The target is an AB hydrolase-1 domain-containing protein from Alphaproteobacteria, possibly a single domain of the full protein.

Target sequence: MKKSFNFILVHGWAFDSSFWSGLKILLEKKTFCSEVTCIDLGFFLSESKKKKSLKILKDQIFVVHSLGLQWFLNKKINCELLINFFGSPNFIKFQNNQKMKKRILNKMISRFRVNPDLVLKDFYSKCGVKYSNKKINKNILLNYLIDLRDKDQEKEFMMQNFKKVSFFNKKDEIFSSSKYMLEKLRDKNHQIFFLDENEHSLPFSNPLKTLELIEKSLKL

The binder is a nanobody (VHH), numbered sequentially along its chain rather than by an antibody scheme.

Starting sequence: QVQLVESGGGLVQPGGSLRLSCAASGFTFEYAHMNWYRQVPGQGLEWVTSIGSNGRINYADSVKGRFTVSRDNPKSTVSLQMNSLKPEDTGVYYCMAIYLSPEGGAHWGQGTQVTVSS

Here is the predicted structure of the unmutated complex.
């Protein structure tokens, strides 16, 4: 009998659960999928916030995007499989030109305190998307941005004994993965794949391709 | 109320051309990532092409060089020009919009039939 899994989808910085709307529809139709839960990290103020409690269940697969990996590692959860799209356990350390990337992030943080709308517009442009005007939770957005600069979760990532599959885009404008990252994060429980893509938002922009990558990960 | 209405399908000889159109309403069209999918007889759903809100275009390998997607934001339409059509292009073509919003957004049209047969 084929095993079926509960999928937990976790978006990245400045997104919400709608990031997964296309993928959720496709994934729910698969016999290997029992349930899809999309986590909302609370970056936007909403008249109706339907927060879903995270249930710790057997046979869970986590699909994380970018910052969503940081959220996952903070929860210290065991799971069947972690599928990581473009996330890093240390955002600065594992990029090309670390010193420059830290300066850029420092400037981004500084500008976000003054004019968050312009920073968000630039971020969405680099992700290849547009987002409608929304009431933001400035403090939550800022705190997670600071965490991206300062947190080192390499130890937590490497200590996990469950299977991990990571995908990175070669020309990602948000996270420029380095050869050093490959050397440090490769192990028997972690396979890394580089896509010939340049969109940071692939799980949103091409749900069918994302599903194919999930299916590949299940077979590994 | 979100609506996506495809048109332009039909019967065409191999090597012929068709132009599909998708009229959208009920959401901020310029913010949507627009997709064409097709349901091929005896197979599953297949992604054909996308045109992002940022203007980025991607094609499935099977249609590169033969199909051209475009969008007209003032008219809230997406078009798919299909040239050099092959029997394997036969299927129901769906326009699909995904966009970021607090309510979530992934919407499908009803589809338009394309048949490539001699």

The site combines helical target residues, including Ser18, Phe19 and Phe204, with loop residues such as Phe15, Gly128 to Asn133, and Glu199. All structures and binding outcomes here are computed, not measured.

## Design 1: Ser101Glu

In the binder's CDR3, Ser101 hydrogen-bonds through its backbone to target Ser18. If it becomes glutamate, the best design so far, the starting sequence, is predicted to remain the better binder. Glu101 bonds to target Ser132 instead, and binder Leu100 gains a backbone bond to target Lys134 but leaves Val129. The longer, charged side chain may displace the loop.

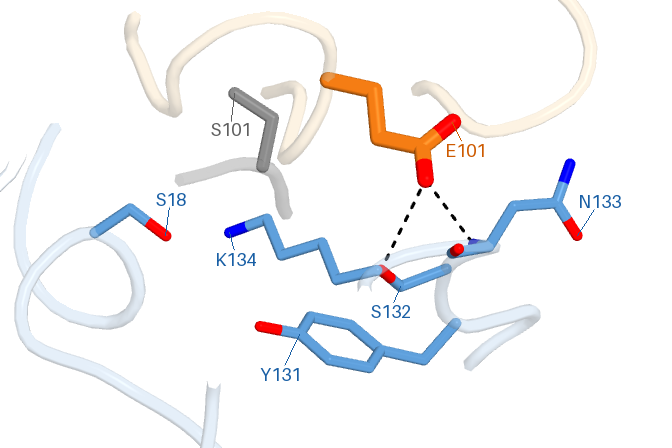
Ser101Glu near target Ser18 and Ser132, with the old side chain gray, the new one orange and target residues blue. Only one of the repeated predictions is pictured each time, with dashes for its possible hydrogen bonds; the text follows the consensus of the predictions, so the two can differ.

## Design 2: Arg56Lys and Gly104Ala

Arg56, in CDR2, forms a salt bridge with target Glu199, while Gly104, in CDR3, grazes target Ser18 and Ser21. Set against the best design so far, the double mutant is a weaker predicted binder. Ala104 stays peripheral, and Lys56 keeps the positive charge but not the bridge. That loss is a plausible cause, though the mutations are not separated.

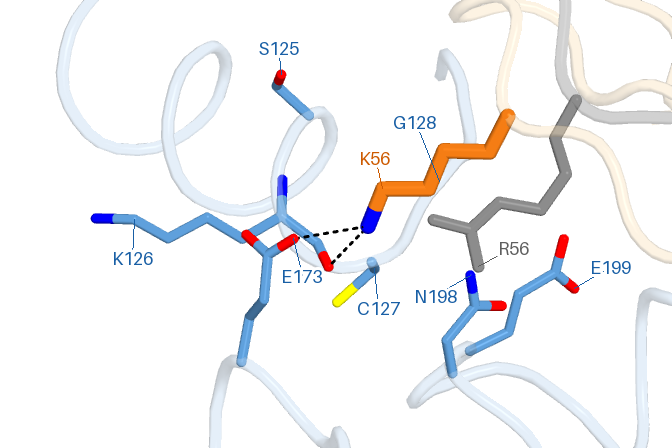
Arg56Lys near target Lys126, Glu173, Asn198 and Glu199.

## Design 3: Pro102Gly and Gly104Ala

Pro102, in CDR3, rests against target Lys134, and Gly104 lies at the edge of the site. Calculations indicate that this pair of mutations strongly disfavors complex formation. Gly102 hardly reaches Lys134, although binder Leu100 gains a backbone bond to target Ser132. Losing proline's rigidity may matter, but Ala104 could share the cost.

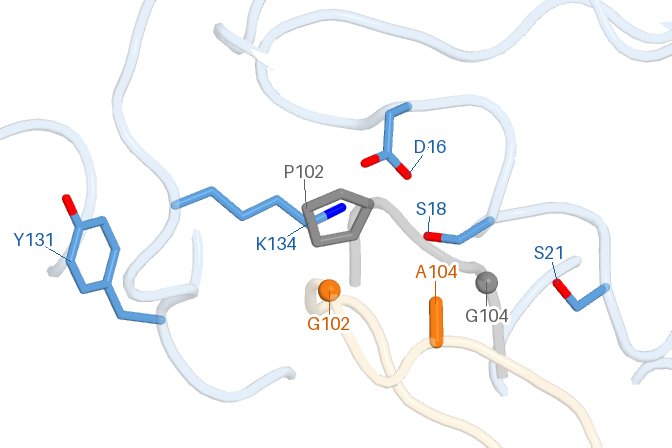
Pro102Gly and Gly104Ala near target Ser18, Ser21 and Lys134.

## Design 4: Ser101Ala

This mutation removes the hydroxyl from Ser101, whose backbone bonds to target Ser18. Of the two, the best design so far is by far the better predicted binder. The backbone bond survives, while binder Ser53 loses target Lys130 and binder Ala106 loses target Ser21. The local contacts do not explain so large an effect.

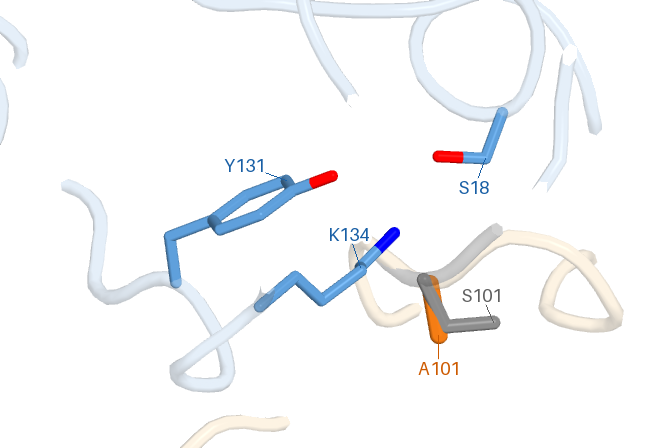
Ser101Ala near target Ser18, Tyr131 and Lys134.

## Design 5: Pro102Val

Branched valine replaces the proline that lies against target Lys134. Predicted affinity drops sharply. The complex cannot be modelled reliably, so no new contacts can be assigned. Since this mutation stands alone, it supports the inference that proline's ring helps shape CDR3.

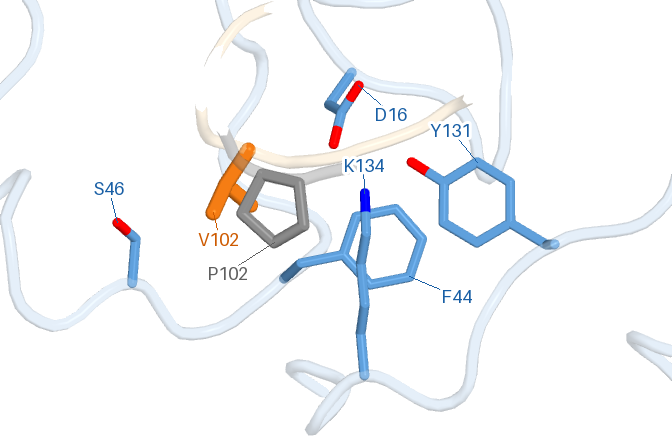
Pro102Val near target Asp16, Tyr131 and Lys134.

## Design 6: Tyr99Asp

Tyr99, in CDR3, only brushes target Phe204. If aspartate takes its place, the best design so far is expected to remain much the better binder. No dependable binding geometry emerges. Tyrosine's faint contact cannot account for this; its ring may support the loop, or a charge may be unwelcome near Phe204.

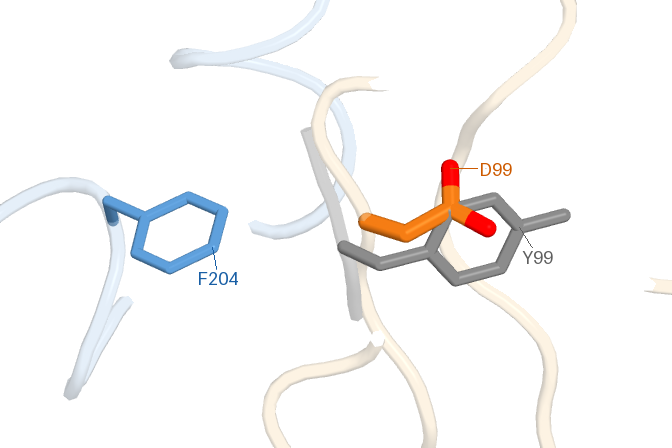
Tyr99Asp beside target Phe204.

## Design 7: Asn54Leu and Leu100Tyr

Asn54, in CDR2, touches target Gly128. Leu100, in CDR3, fills a hydrophobic pocket formed by target Phe15, Phe19, Val129, Tyr131 and Phe204. The variant is a far weaker predicted binder than the best design so far. Leu54 extends its reach to target Ser125, Val129 and Lys130, and binder Arg56 gains hydrogen bonds to the target backbone. Tyr100, however, leaves the pocket for target Asp16 and Lys134. The vacated pocket probably outweighs the gains.

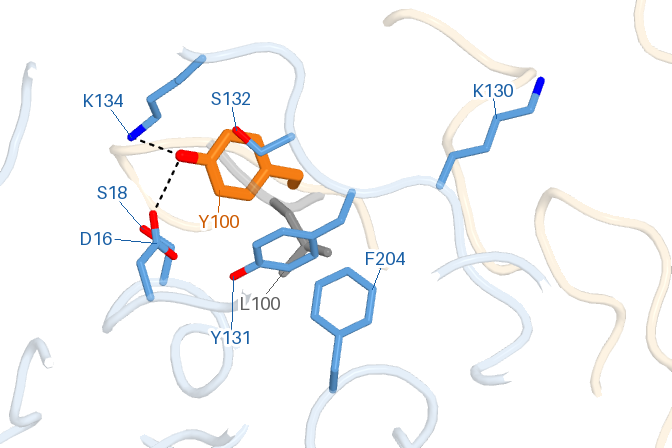
Leu100Tyr near target Asp16, Tyr131, Lys134 and Phe204.

## Design 8: Leu100Tyr

Here tyrosine replaces the pocket-filling leucine with no accompanying mutation. Calculations indicate that it strongly disfavors the complex. The binder's placement is uncertain, perhaps because a bulky ring with a hydroxyl fits the pocket poorly. This mutation alone could explain the previous result, leaving the effect of Asn54Leu unknown.

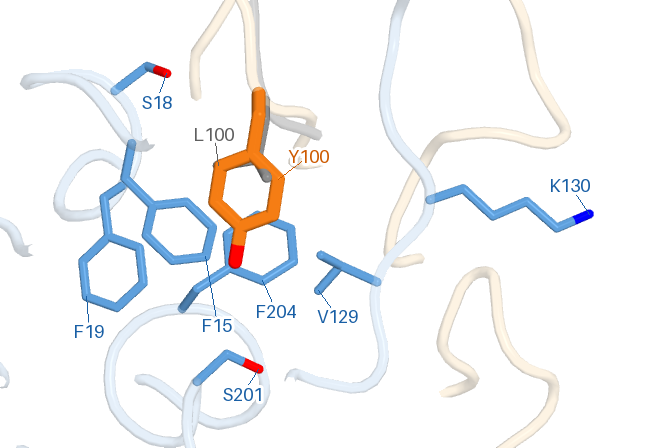
Leu100Tyr near target Phe15, Phe19, Val129 and Phe204.

## Design 9: Gly105Asn

Gly105, in CDR3, makes only glancing contact with target Ser21. Between this variant and the best design so far, the prediction heavily favors the latter. Modelling yields no trustworthy complex. The loop may need glycine's backbone freedom or small size here.

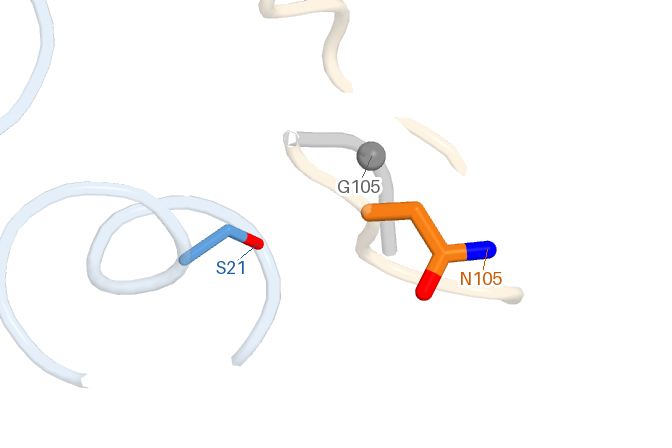
Gly105Asn beside target Ser21.

## Design 10: Arg56Tyr and Leu100His

These mutations replace both the arginine paired with target Glu199 and the leucine in the hydrophobic pocket. Computed affinity is much worse. Neither new side chain can be placed with confidence. Tyrosine cannot form the salt bridge and histidine is polar for such a pocket, so either could be responsible.

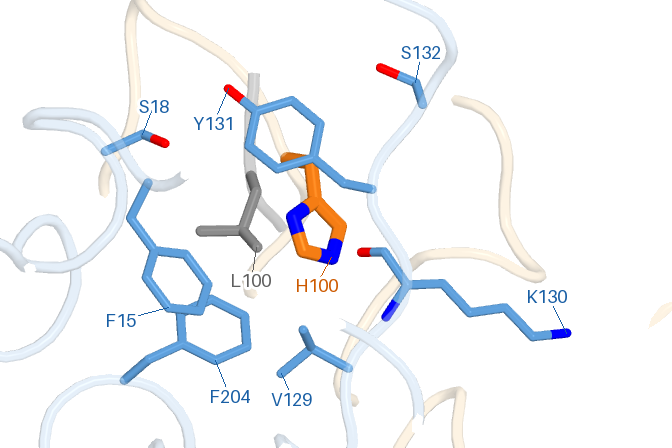
Leu100His, with the variant laid onto the earlier design's pose, near target Phe15, Val129, Tyr131 and Phe204.

## Design 11: Leu100Phe

Phenylalanine offers the target pocket around Leu100 a larger, still nonpolar side chain. If it is adopted, predicted binding falls far short of the best design so far. Phe100 keeps most of leucine's partners and adds target Ser18 and a backbone bond to Ser132, but loses Phe19. Hydrophobicity alone seems insufficient: leucine's branched shape probably fits better than any of the rings tried.

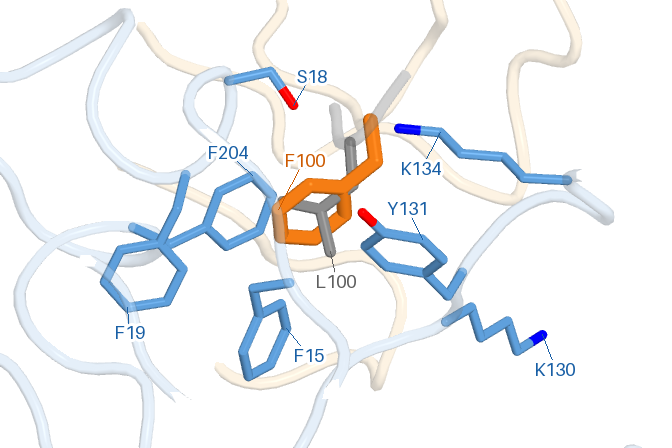
Leu100Phe near target Phe15, Phe19, Tyr131 and Phe204.

## Design 12: Ser101Gly

This mutation removes the side chain of Ser101, the residue whose backbone bonds to target Ser18. The variant is a stronger predicted binder and becomes the best design so far. The bond persists and binder Leu100 loses target Val129, so contacts do not explain the gain. Given the glutamate and alanine results, the loop may prefer a backbone shape that glycine adopts easily and serine tolerates.

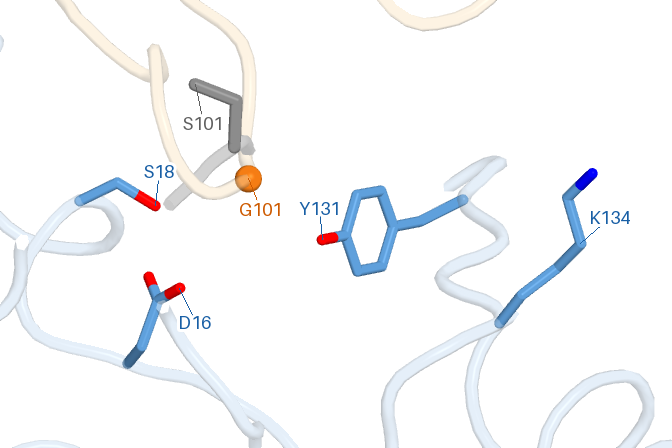
Ser101Gly near target Asp16, Ser18 and Tyr131.

## Design 13: Arg56Thr

With Gly101 carried forward, binder Arg56 hydrogen-bonds to target Asn198 as well as pairing with Glu199. Calculations indicate that threonine here disfavors complex formation. Short, neutral Thr56 loses both interactions and scarcely touches Glu199. This single mutation suggests that arginine's reach and charge matter, consistent with the lysine and tyrosine variants.

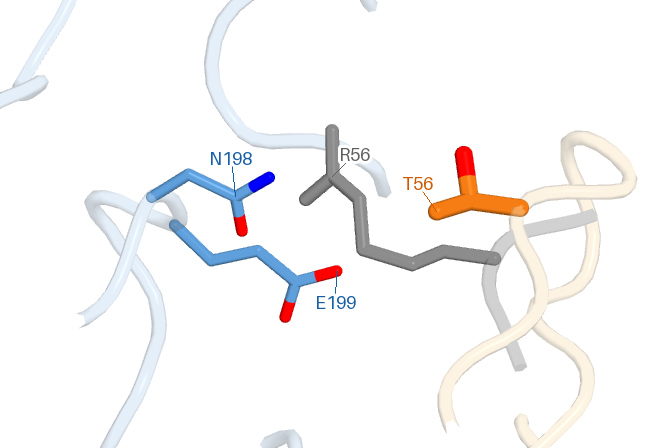
Arg56Thr near target Asn198 and Glu199.

## Design 14: Ile98Val

Ile98, in CDR3, lies against target Phe204, Ser205 and Pro207. Of the Gly101 design and this variant, the better predicted binder is the variant, so Val98 is kept. Valine retains only Phe204, and binder Arg56 loses its bond to target Asn198. However, binder Asn35 now bonds to the backbone of target Ser205, framework Trp47 meets target Asn206, and Leu100 regains target Val129. Removing one carbon may let the surrounding surfaces settle closer.

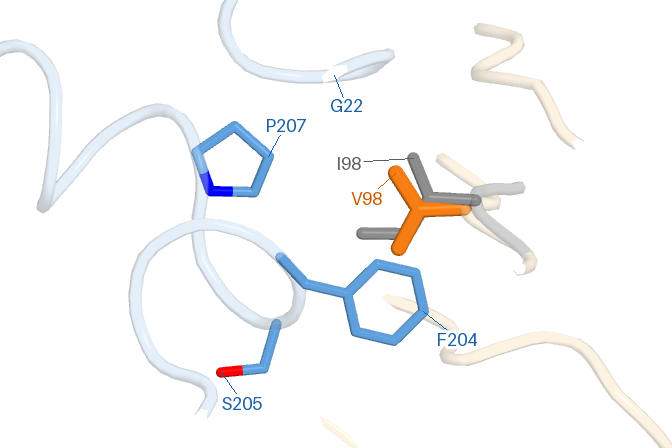
Ile98Val near target Phe204, Ser205 and Pro207.

## Design 15: Asn54Tyr and Asn58Ser

In CDR2 of the best design so far, Asn54 touches target Gly128 and Asn58 hydrogen-bonds to target Glu199. With both mutated, predicted affinity improves, and the pair is kept. Tyr54 spreads over target Ser125, Gly128, Val129 and Lys130, whereas Ser58 gives up the bond and just grazes target Glu197. Broader packing is a plausible benefit, but neither mutation is tested alone.

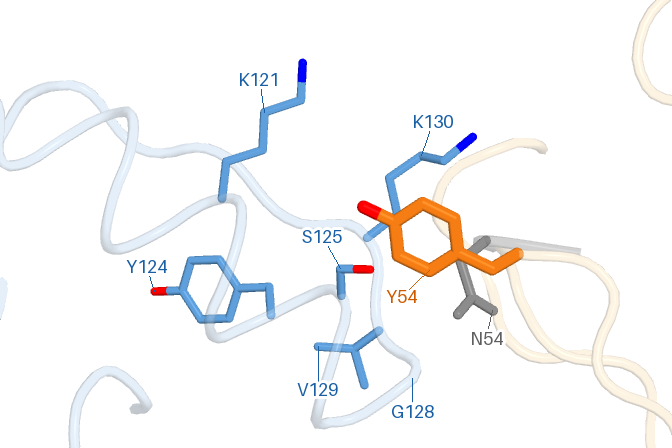
Asn54Tyr near target Ser125, Gly128, Val129 and Lys130.

## What the target asks of a binder

The best design overall carries Asn54Tyr, Asn58Ser, Ile98Val and Ser101Gly. It is predicted to bind far better than the starting nanobody, with a confidently modelled interface.

Final sequence: QVQLVESGGGLVQPGGSLRLSCAASGFTFEYAHMNWYRQVPGQGLEWVTSIGSYGRISYADSVKGRFTVSRDNPKSTVSLQMNSLKPEDTGVYYCMAVYLGPEGGAHWGQGTQVTVSS

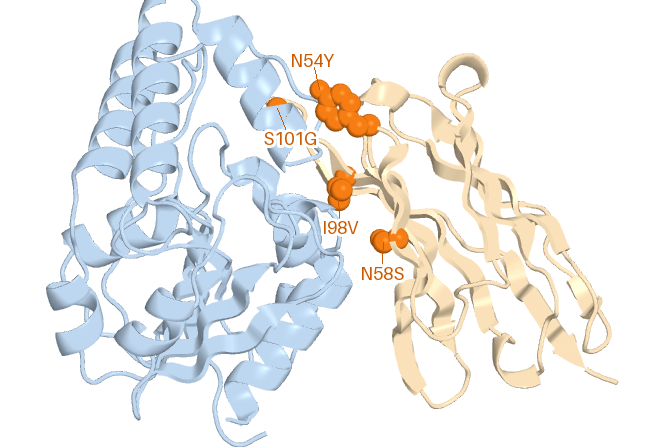
The final complex, with the target pale blue, the binder pale orange and side chains that differ from the start as orange spheres.

The predictions favor leucine at binder position 100, in the pocket lined by target Phe15, Phe19, Val129, Tyr131 and Phe204. Around it, they favor compact valine at 98, flexible glycine at 101 and rigid proline at 102, with Tyr99 and Gly105 retained despite their sparse contacts. In CDR2, they favor arginine at 56 to pair with target Glu199, and tyrosine at 54 together with serine at 58.

Unmutated binder residues complete the modelled interface. Tyr31 and Ser53 meet target Lys130, and Lys64 pairs with target Glu197. His33, Asn35, Tyr37, Leu45, Trp47 and Met96 cover the target stretch from Phe204 to Leu208.

The predictions argue against aromatic rings at binder position 100, alanine or glutamate at 101, aspartate at 99, valine at 102, asparagine at 105, and any loss of the salt bridge at 56.